# Fitting a nanobody to a strand and a tail

A phenylalanine juts from a beta strand in our target, a ubiquitin-like domain-containing protein from Prymnesiales. Together with a nearby helix and the protein's C-terminal tail, that strand forms the binding site. All structures and binding effects here are computed, and none has been measured.

The target: MSGEDAAAPSDYLRVKRKRTTIFLYAELASDTVHDLRAKVNLITKVPTTDIRFFIDIAGEIALDEHKTLADQKIESDAILYMIYKKEGLEEWEEIDLDSKGAVEGEPQIG

The starting nanobody: QVQLVESGGSLVQPGGSLRLSCAASGRTSGIPAMGWFRQAPGKEREFVAAIRWSDGSTNYADSAKGRFTLSRDNTKNTVYLQMNSLKPDDTAVYYCAAEVLYTRGGVQILEDYWGQGTQVTVSS

Structure prediction before any mutation:
Amino acid sequence: MSGEDAAAPSDYLRVKRKRTTIFLYAELASDTVHDLRAKVNLITKVPTTDIRFFIDIAGEIALDEHKTLADQKIESDAILYMIYKKEGLEEWEEIDLDSKGAVEGEPQIG
Amino acid sequence: QVQLVESGGSLVQPGGSLRLSCAASGRTSGIPAMGWFRQAPGKEREFVAAIRWSDGSTNYADSAKGRFTLSRDNTKNTVYLQMNSLKPDDTAVYYCAAEVLYTRGGVQILEDYWGQGTQVTVSS
């Protein structure tokens, strides 16, 4: 039992982009959008300045940069829609999921 | 990384039957679910049927219930869609889809993969 990290976070987000879903653990009461970008950068190596999140599939409601996830009512298992800035351009991707949970329901964590 | 190959699409008469196959290859060690979608010309892609690998449970769109049966080959990453009592409205390109679960840097990632599609045409 020694060597264990701090208690593994039980809260996570489903970060969706194109055909990919990342089950990203988050501390909802303290993490902000900046923290989420840093976590995605560690996984994907996409620069944090090139990452944007939306709450809705239409890409109309972005996360508030100055609130924690909990302060803006993001709960565990919530879906966030993620897009990248197109490389070398001042243009962002459009939200374009290859599937709506292409195969039966949402995958489960834990 | 994962390739899905559909087969079995054909021209059939109304009331006929057809069996579609989809085989997954490549890095397939974690496929929690596979299924079928279809897209008719000028329409959005719609869900048809899916099977969860962990317990074999199936789920069908209302348009497929009672006529289509999804099954799997446990020794292969292959699913079959048996389509009976076909109607002209079933005419579409049928796409196989799979979810693939893997871990990168301690984080679970799910990717959706799609086949290139197989044409089913129901016409006399």
């Amino acid at each position: 039992m020694s060597g264990e990290d701090a208690a593994a976070p039980s809260d996570y987000l489903r970060v969706k982009r194109k055909r990919t879903t990342i089950f990203l653990y988050a501390e909802l009461a303290s993490d902000t959008v900046h923290d989420l970008r840093a976590k995605v950068n560690l996984i994907t190596k996409v620069p944090t300045t090139d990452i944007r999140f939306f709450i809705d599939i239409a890409g109309e409601i972005a996360l508030d940069e100055h609130k924690t996830l909990a302060d803006q009512k993001i709960e565990s298992d919530a879906i966030l829609y993620m897009i990248y800035k197109k490389e070398g351009l001042e243009e962002w991707e459009e939200i374009d999921l290859d599937s709506k949970g292409a195969v039966e329901g949402e995958p489960q964590i834990g | 990384q994962v390739q899905l190959v559909e087969s079995g699409g054909s021209l059939v008469q109304p009331g006929g039957s057809l069996r579609l196959s989809c085989a997954a290859s490549g890095r397939t060690s974690g496929i929690p679910a596979m299924g079928w979608f279809r897209q008719a010309p000028g329409k959005e892609r719609e869900f048809v049927a899916a099977i969860r690998w962990s317990d074999g449970s199936t789920n069908y769109a209302d348009s497929a219930k009672g006529r289509f049966t999804l099954s799997r080959d446990n020794t292969k990453n292959t699913v079959y869609l048996q389509m009976n009592s076909l109607k002209p409205d079933d005419t579409a390109v049928y796409y196989c889809a799979a979810e693939v679960l893997y871990t990168r840097g301690g984080v679970q990632i799910l990717e959706d993969y799609w086949g290139q599609g197989t044409q089913v045409t129901v016409s006399s």

Numbering runs sequentially along each chain, with no antibody scheme. The binder's CDR3 lies along the target strand, its residues 108, 110 and 112 making backbone hydrogen bonds to target F23, T21 and R19. Binder A33, F37, A50 and E99 surround V103 in the target's tail. Each mutant is built on the best design so far, the incumbent.

## 1. L110Y+D112P

In CDR3, L110 rests against target F23 and P107, and D112 against S99 and A102. With both replaced, the predicted grip is far looser, and no reliable pose emerges. Proline lacks a backbone NH and may disrupt the strand pairing, though the tyrosine could share the blame.

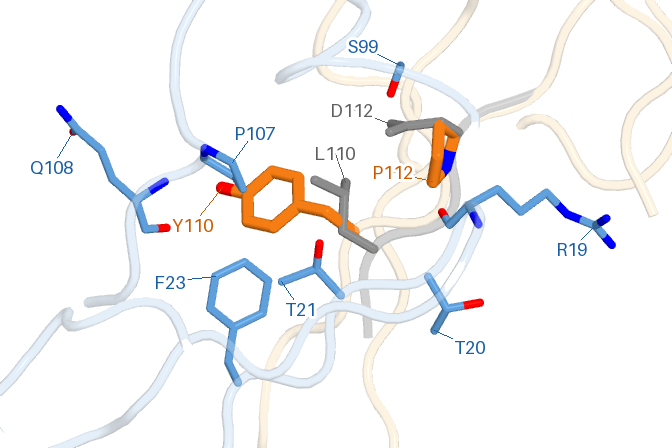
L110Y+D112P laid onto the incumbent's pose near target R19, T21 and F23, with old side chains gray, new ones orange and target residues blue. In every panel, a dashed line is a polar contact in that particular model; a bond that most other predictions lack is treated as absent in the text.

## 2. R104K

R104, in CDR3, touches I43 in the target's helix and hydrogen-bonds to its backbone. The computed consequence of lysine is a loss. K104 keeps both interactions, but the pose shifts, parting binder E99 from target V103 and binder D112 from A102. The cost seems to arise away from the replacement.

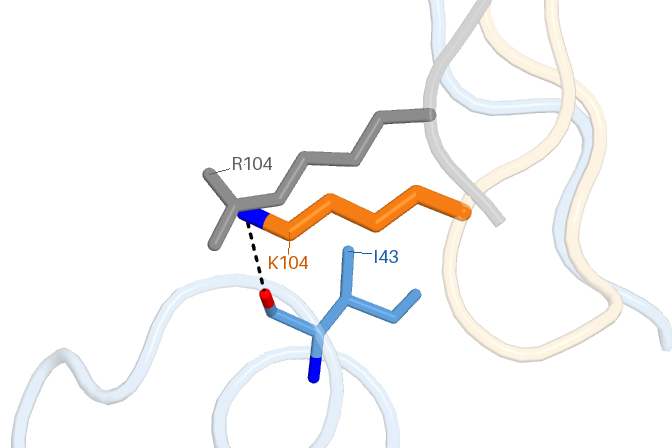
R104K beside target I43.

## 3. L110P+D112L

L110 and D112 supply the backbone bonds to target T21 and R19. If tested, this mutant should come out far behind the incumbent. The model cannot place it with confidence. Proline in the paired strand is again a suspect, although the leucine's effect cannot be separated.

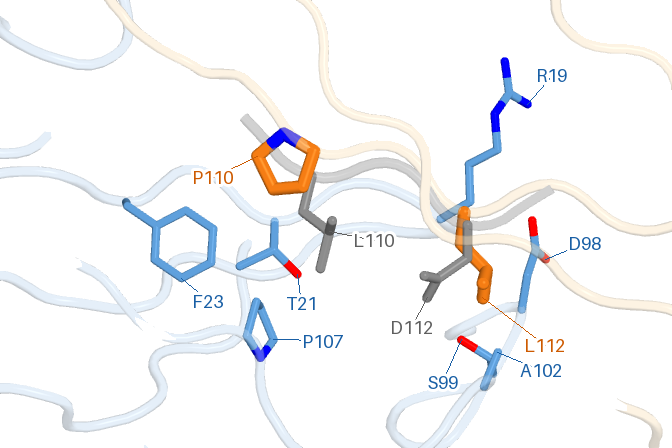
L110P+D112L laid onto the incumbent's pose near target R19, T21 and F23.

## 4. I109E+L110M

Binder I109 grazes target T20 through F23 and I43, while L110 meets F23 and P107. Modelled binding weakens sharply, leaving no trustworthy pose. A charge facing the greasy I22 and I43 could be costly, but methionine may contribute too.

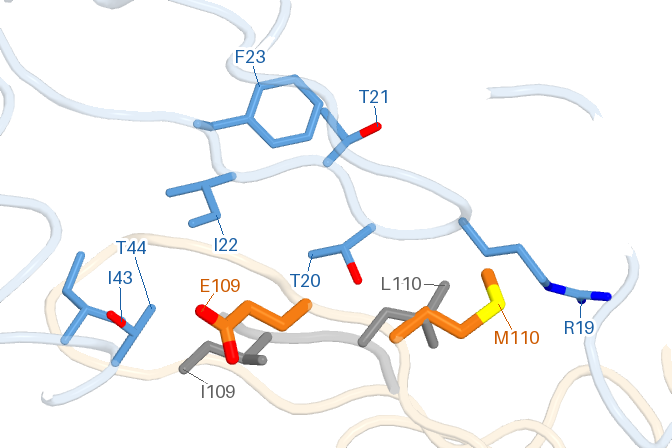
I109E+L110M near target I22, F23 and I43.

## 5. P32V+Q108K

P32, in CDR1, has no lasting target contact. Binder Q108 pairs with the backbone of target F23 and touches its ring and target I109. The prediction is a gain, and this mutant becomes the incumbent.

V32 just brushes target G110, while K108 holds F23 but leaves target I109. As the pose shifts, binder L110 loses F23 and D112 loses A102. These contacts do not explain the gain, and neither replacement can claim it alone.

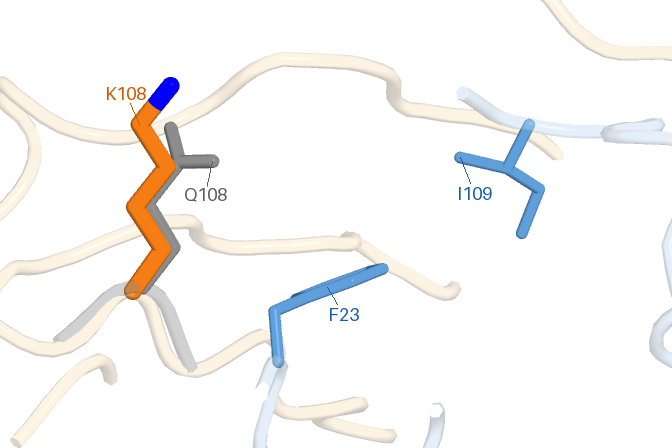
Q108K beside target F23 and I109.

## 6. R52K

R52, in CDR2, makes no steady contact with the target. The mutant should finish about level with the incumbent, which stays. K52 is equally unengaged. In a shifted pose, framework R45 gains a hydrogen bond to the backbone of target K100 while binder F37 loses G101, perhaps an even trade.

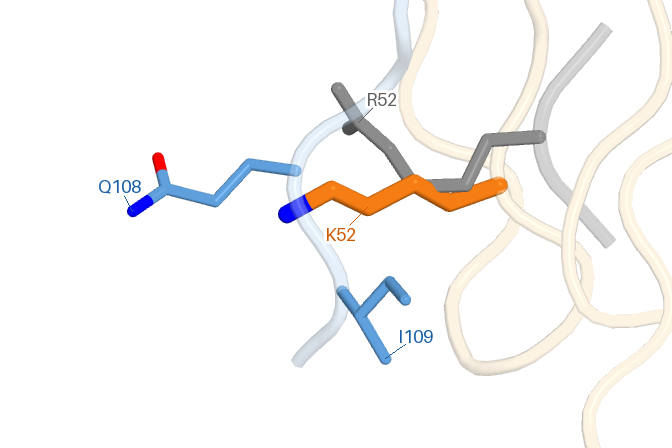
R52K with target Q108 and I109.

## 7. D112E

D112 hydrogen-bonds to target R19 through the backbone, and also to S99. Lengthening it by one carbon tightens the predicted grip, so E112 is carried forward. It keeps the strand pairing and the S99 bond but drops a second bond to R19. The extra reach may let the acid meet the tail more comfortably in the shifted pose.

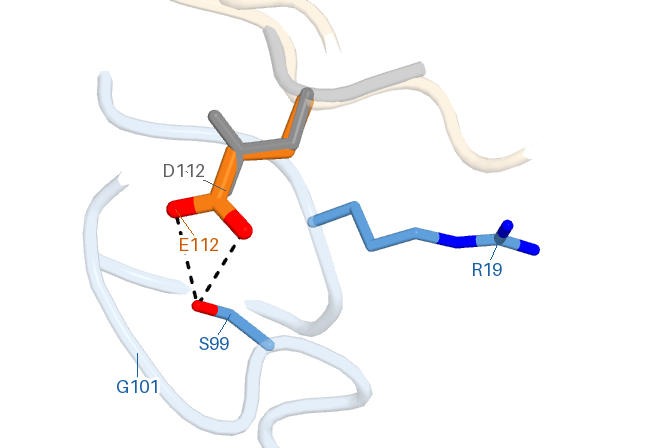
D112E among target R19, S99 and G101.

## 8. G35A+L110F

G35, in CDR1, lightly touches target V103, and L110 now contacts F23, E106 and P107. The computed consequence is a large loss. A35 has no steady contact. F110 keeps T21 and F23 but exchanges E106 and P107 for G105. The ring may sit poorly against the tail here, though the pair hides which replacement is responsible.

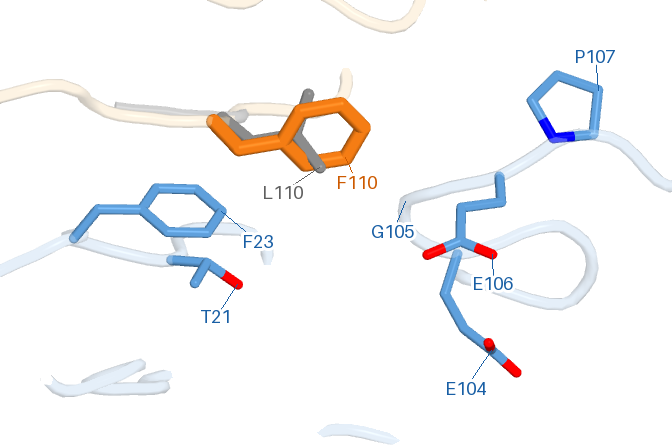
L110F near target F23, G105, E106 and P107.

## 9. L101I+E112N

L101, in CDR3, skims target F23, and E112 bonds to R19 and S99. This mutant is expected to roughly tie the incumbent and is not kept. I101 loses its light contact. N112 gives up S99 for another bond to R19, which binder E111 and Y113 also reach as the pose shifts. A negative charge at 112 therefore looks dispensable.

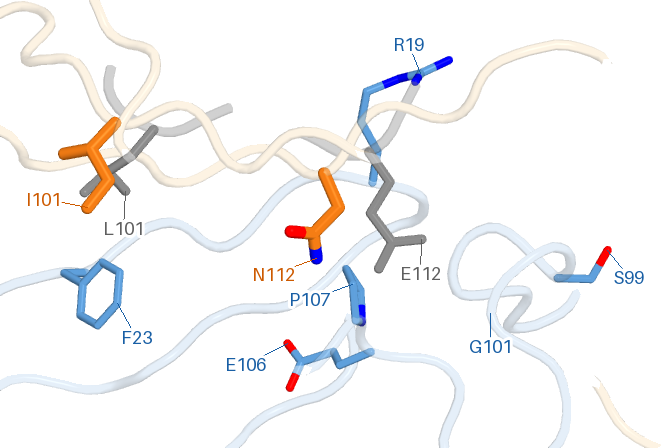
L101I+E112N near target R19, F23 and S99.

## 10. E99A+K108R

E99, in CDR3, touches target V103 and hydrogen-bonds to the backbone of E104, while K108 holds F23. The modelled grip loosens. R108 keeps F23 and adds target I109, but A99 loses the tail altogether, and binder E112 ends up near the like-charged target E106. The missing tail anchor is a plausible cause, though it is not isolated.

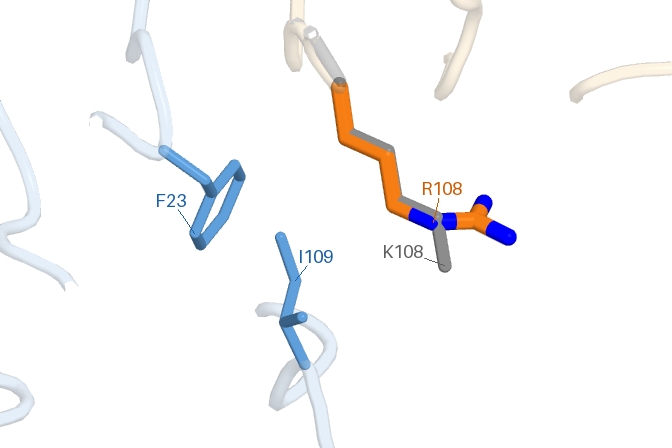
K108R beside target F23 and I109.

## 11. G106M+E112F

Binder G106, in CDR3, sits at the fringe of target Y25, and E112 bonds to R19 and S99. The prediction is a loss. M106 still only grazes Y25. F112 keeps the strand pairing and leans on S99 and A102, while framework W114 gains a hydrogen bond to the backbone of target D98. The ring may suit this polar spot poorly, or the loop may miss glycine's flexibility.

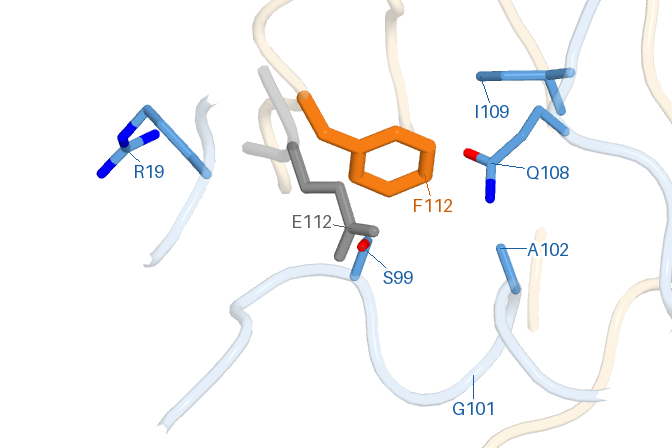
E112F near target R19, S99 and A102.

## 12. K108H+I109L

K108 holds target F23, and binder I109 lightly touches T20, T21, I22 and I43. If tested, this mutant should trail the incumbent badly. Yet H108 keeps F23 and adds target I109, and L109 settles against I22. The contacts offer no clear reason, although isoleucine's beta branch generally favors strands more than leucine does.

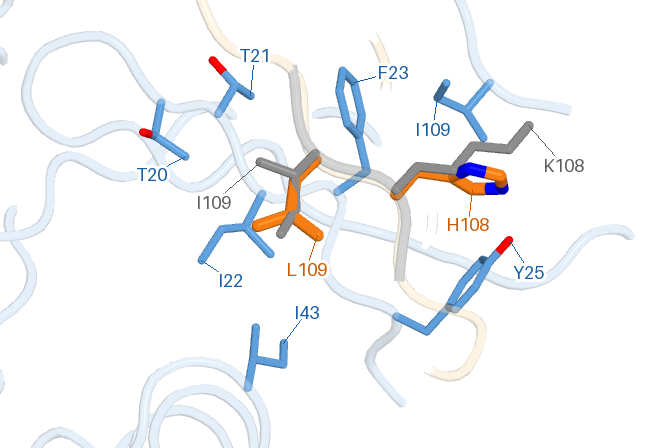
K108H+I109L near target I22, F23 and I109.

## 13. G35D+E111D

G35 brushes target V103, while E111, in CDR3, touches and hydrogen-bonds to T20. Predicted binding stays about as it was, and so does the incumbent. D111 keeps the hydrogen bond with less packing, D35 makes no steady contact, and binder E99 stops resting on V103. Since aspartate fits at 35, size alone is unlikely to explain mutant 8.

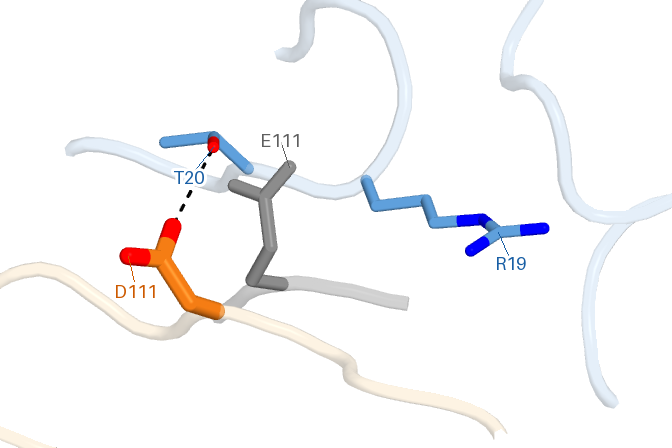
E111D beside target R19 and T20.

## 14. E111D+E112Y

E111 bonds to target T20, and E112 to R19 and S99. The computed effect on complex formation is a loss. D111 preserves the T20 contacts, while Y112 keeps the strand pairing and lies against R19 without bonding to S99. With D111 tolerated in mutant 13, tyrosine is the likelier cause. Asparagine also lost S99 without evident harm, so bulk may be the problem.

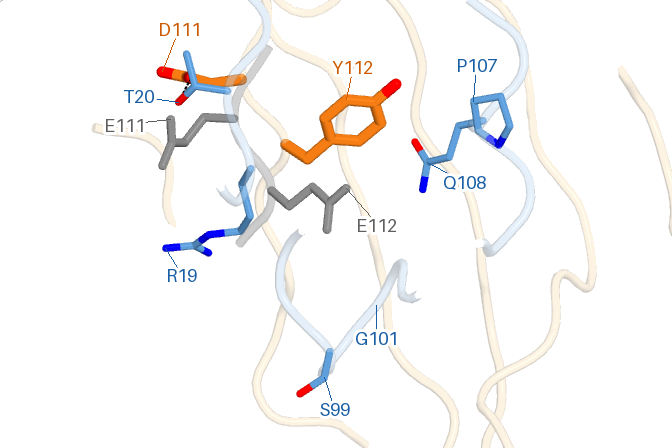
E111D+E112Y near target R19, T20 and S99.

## 15. R104K+L110F

R104 now rests on target I43 without a hydrogen bond, and L110 contacts F23, E106 and P107. The mutant should come out ahead, and it becomes the incumbent.

K104 bonds to the backbone of I43, and F110 spans F23, G105, E106 and P107. Binder E99 gains a hydrogen bond to the backbone of target G105, L101 reaches P107, and E111 meets R19. The ring plausibly helps fasten the tail against the strand. Both replacements appeared in losing mutants earlier, so their value seems to depend on context.

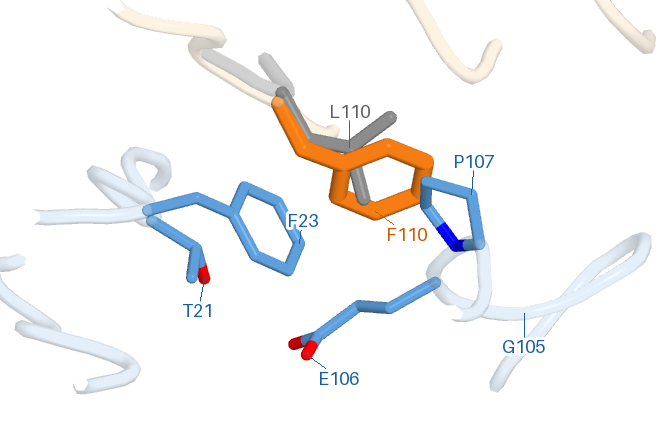
L110F among target F23, G105, E106 and P107.

## 16. V107T+I109W

V107, in CDR3, lies against target I43, and binder I109 grazes I43 and the strand. The predicted grip is much looser, with no dependable pose. Tryptophan may be too large for the space, and threonine brings a hydroxyl to a hydrophobic contact. Either could be at fault.

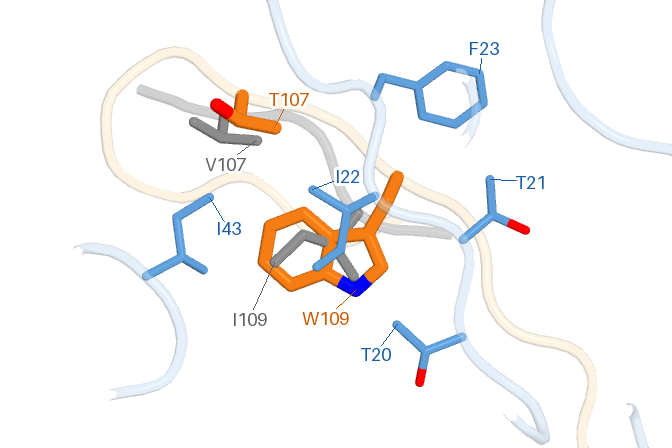
V107T+I109W laid onto the incumbent's pose near target I22, F23 and I43.

## What this target wants

The overall best is mutant 15, carrying P32V+R104K+Q108K+L110F+D112E. It is predicted to bind far better than the start, with a confidently modelled interface.

Its sequence: QVQLVESGGSLVQPGGSLRLSCAASGRTSGIVAMGWFRQAPGKEREFVAAIRWSDGSTNYADSAKGRFTLSRDNTKNTVYLQMNSLKPDDTAVYYCAAEVLYTKGGVKIFEEYWGQGTQVTVSS

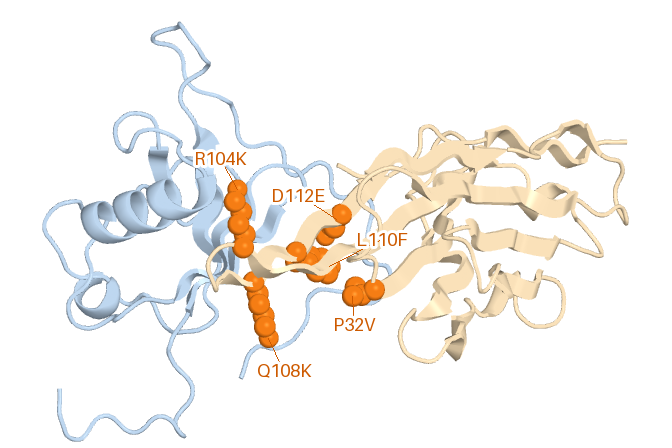
The final complex, with the target pale blue, the binder pale orange and side chains that differ from the start as orange spheres.

The predictions favor a CDR3 that extends the target's sheet, with binder 108, 110 and 112 paired to target F23, T21 and R19. The best design has lysine at 108 against F23, and phenylalanine at 110 bridging F23 and the tail. An acid at 111 bonds to T20. Position 112 favors a polar side chain, with glutamate ahead of aspartate and asparagine apparently comparable to glutamate.

Around that strand, binder K104 and the hydrophobic V107 hold target I43. Binder A33 and F37 cradle target V103, E99 hydrogen-bonds to the tail's backbone, and R52 forms a salt bridge with target E104 in the final model.

The predictions argue against proline at binder 110 or 112, aromatic rings at 112, shortening E99 to alanine, and replacing binder I109, whose contacts are faint but whose every replacement accompanies a large loss. All these warnings come from paired replacements, so they point to suspects without proving individual causes.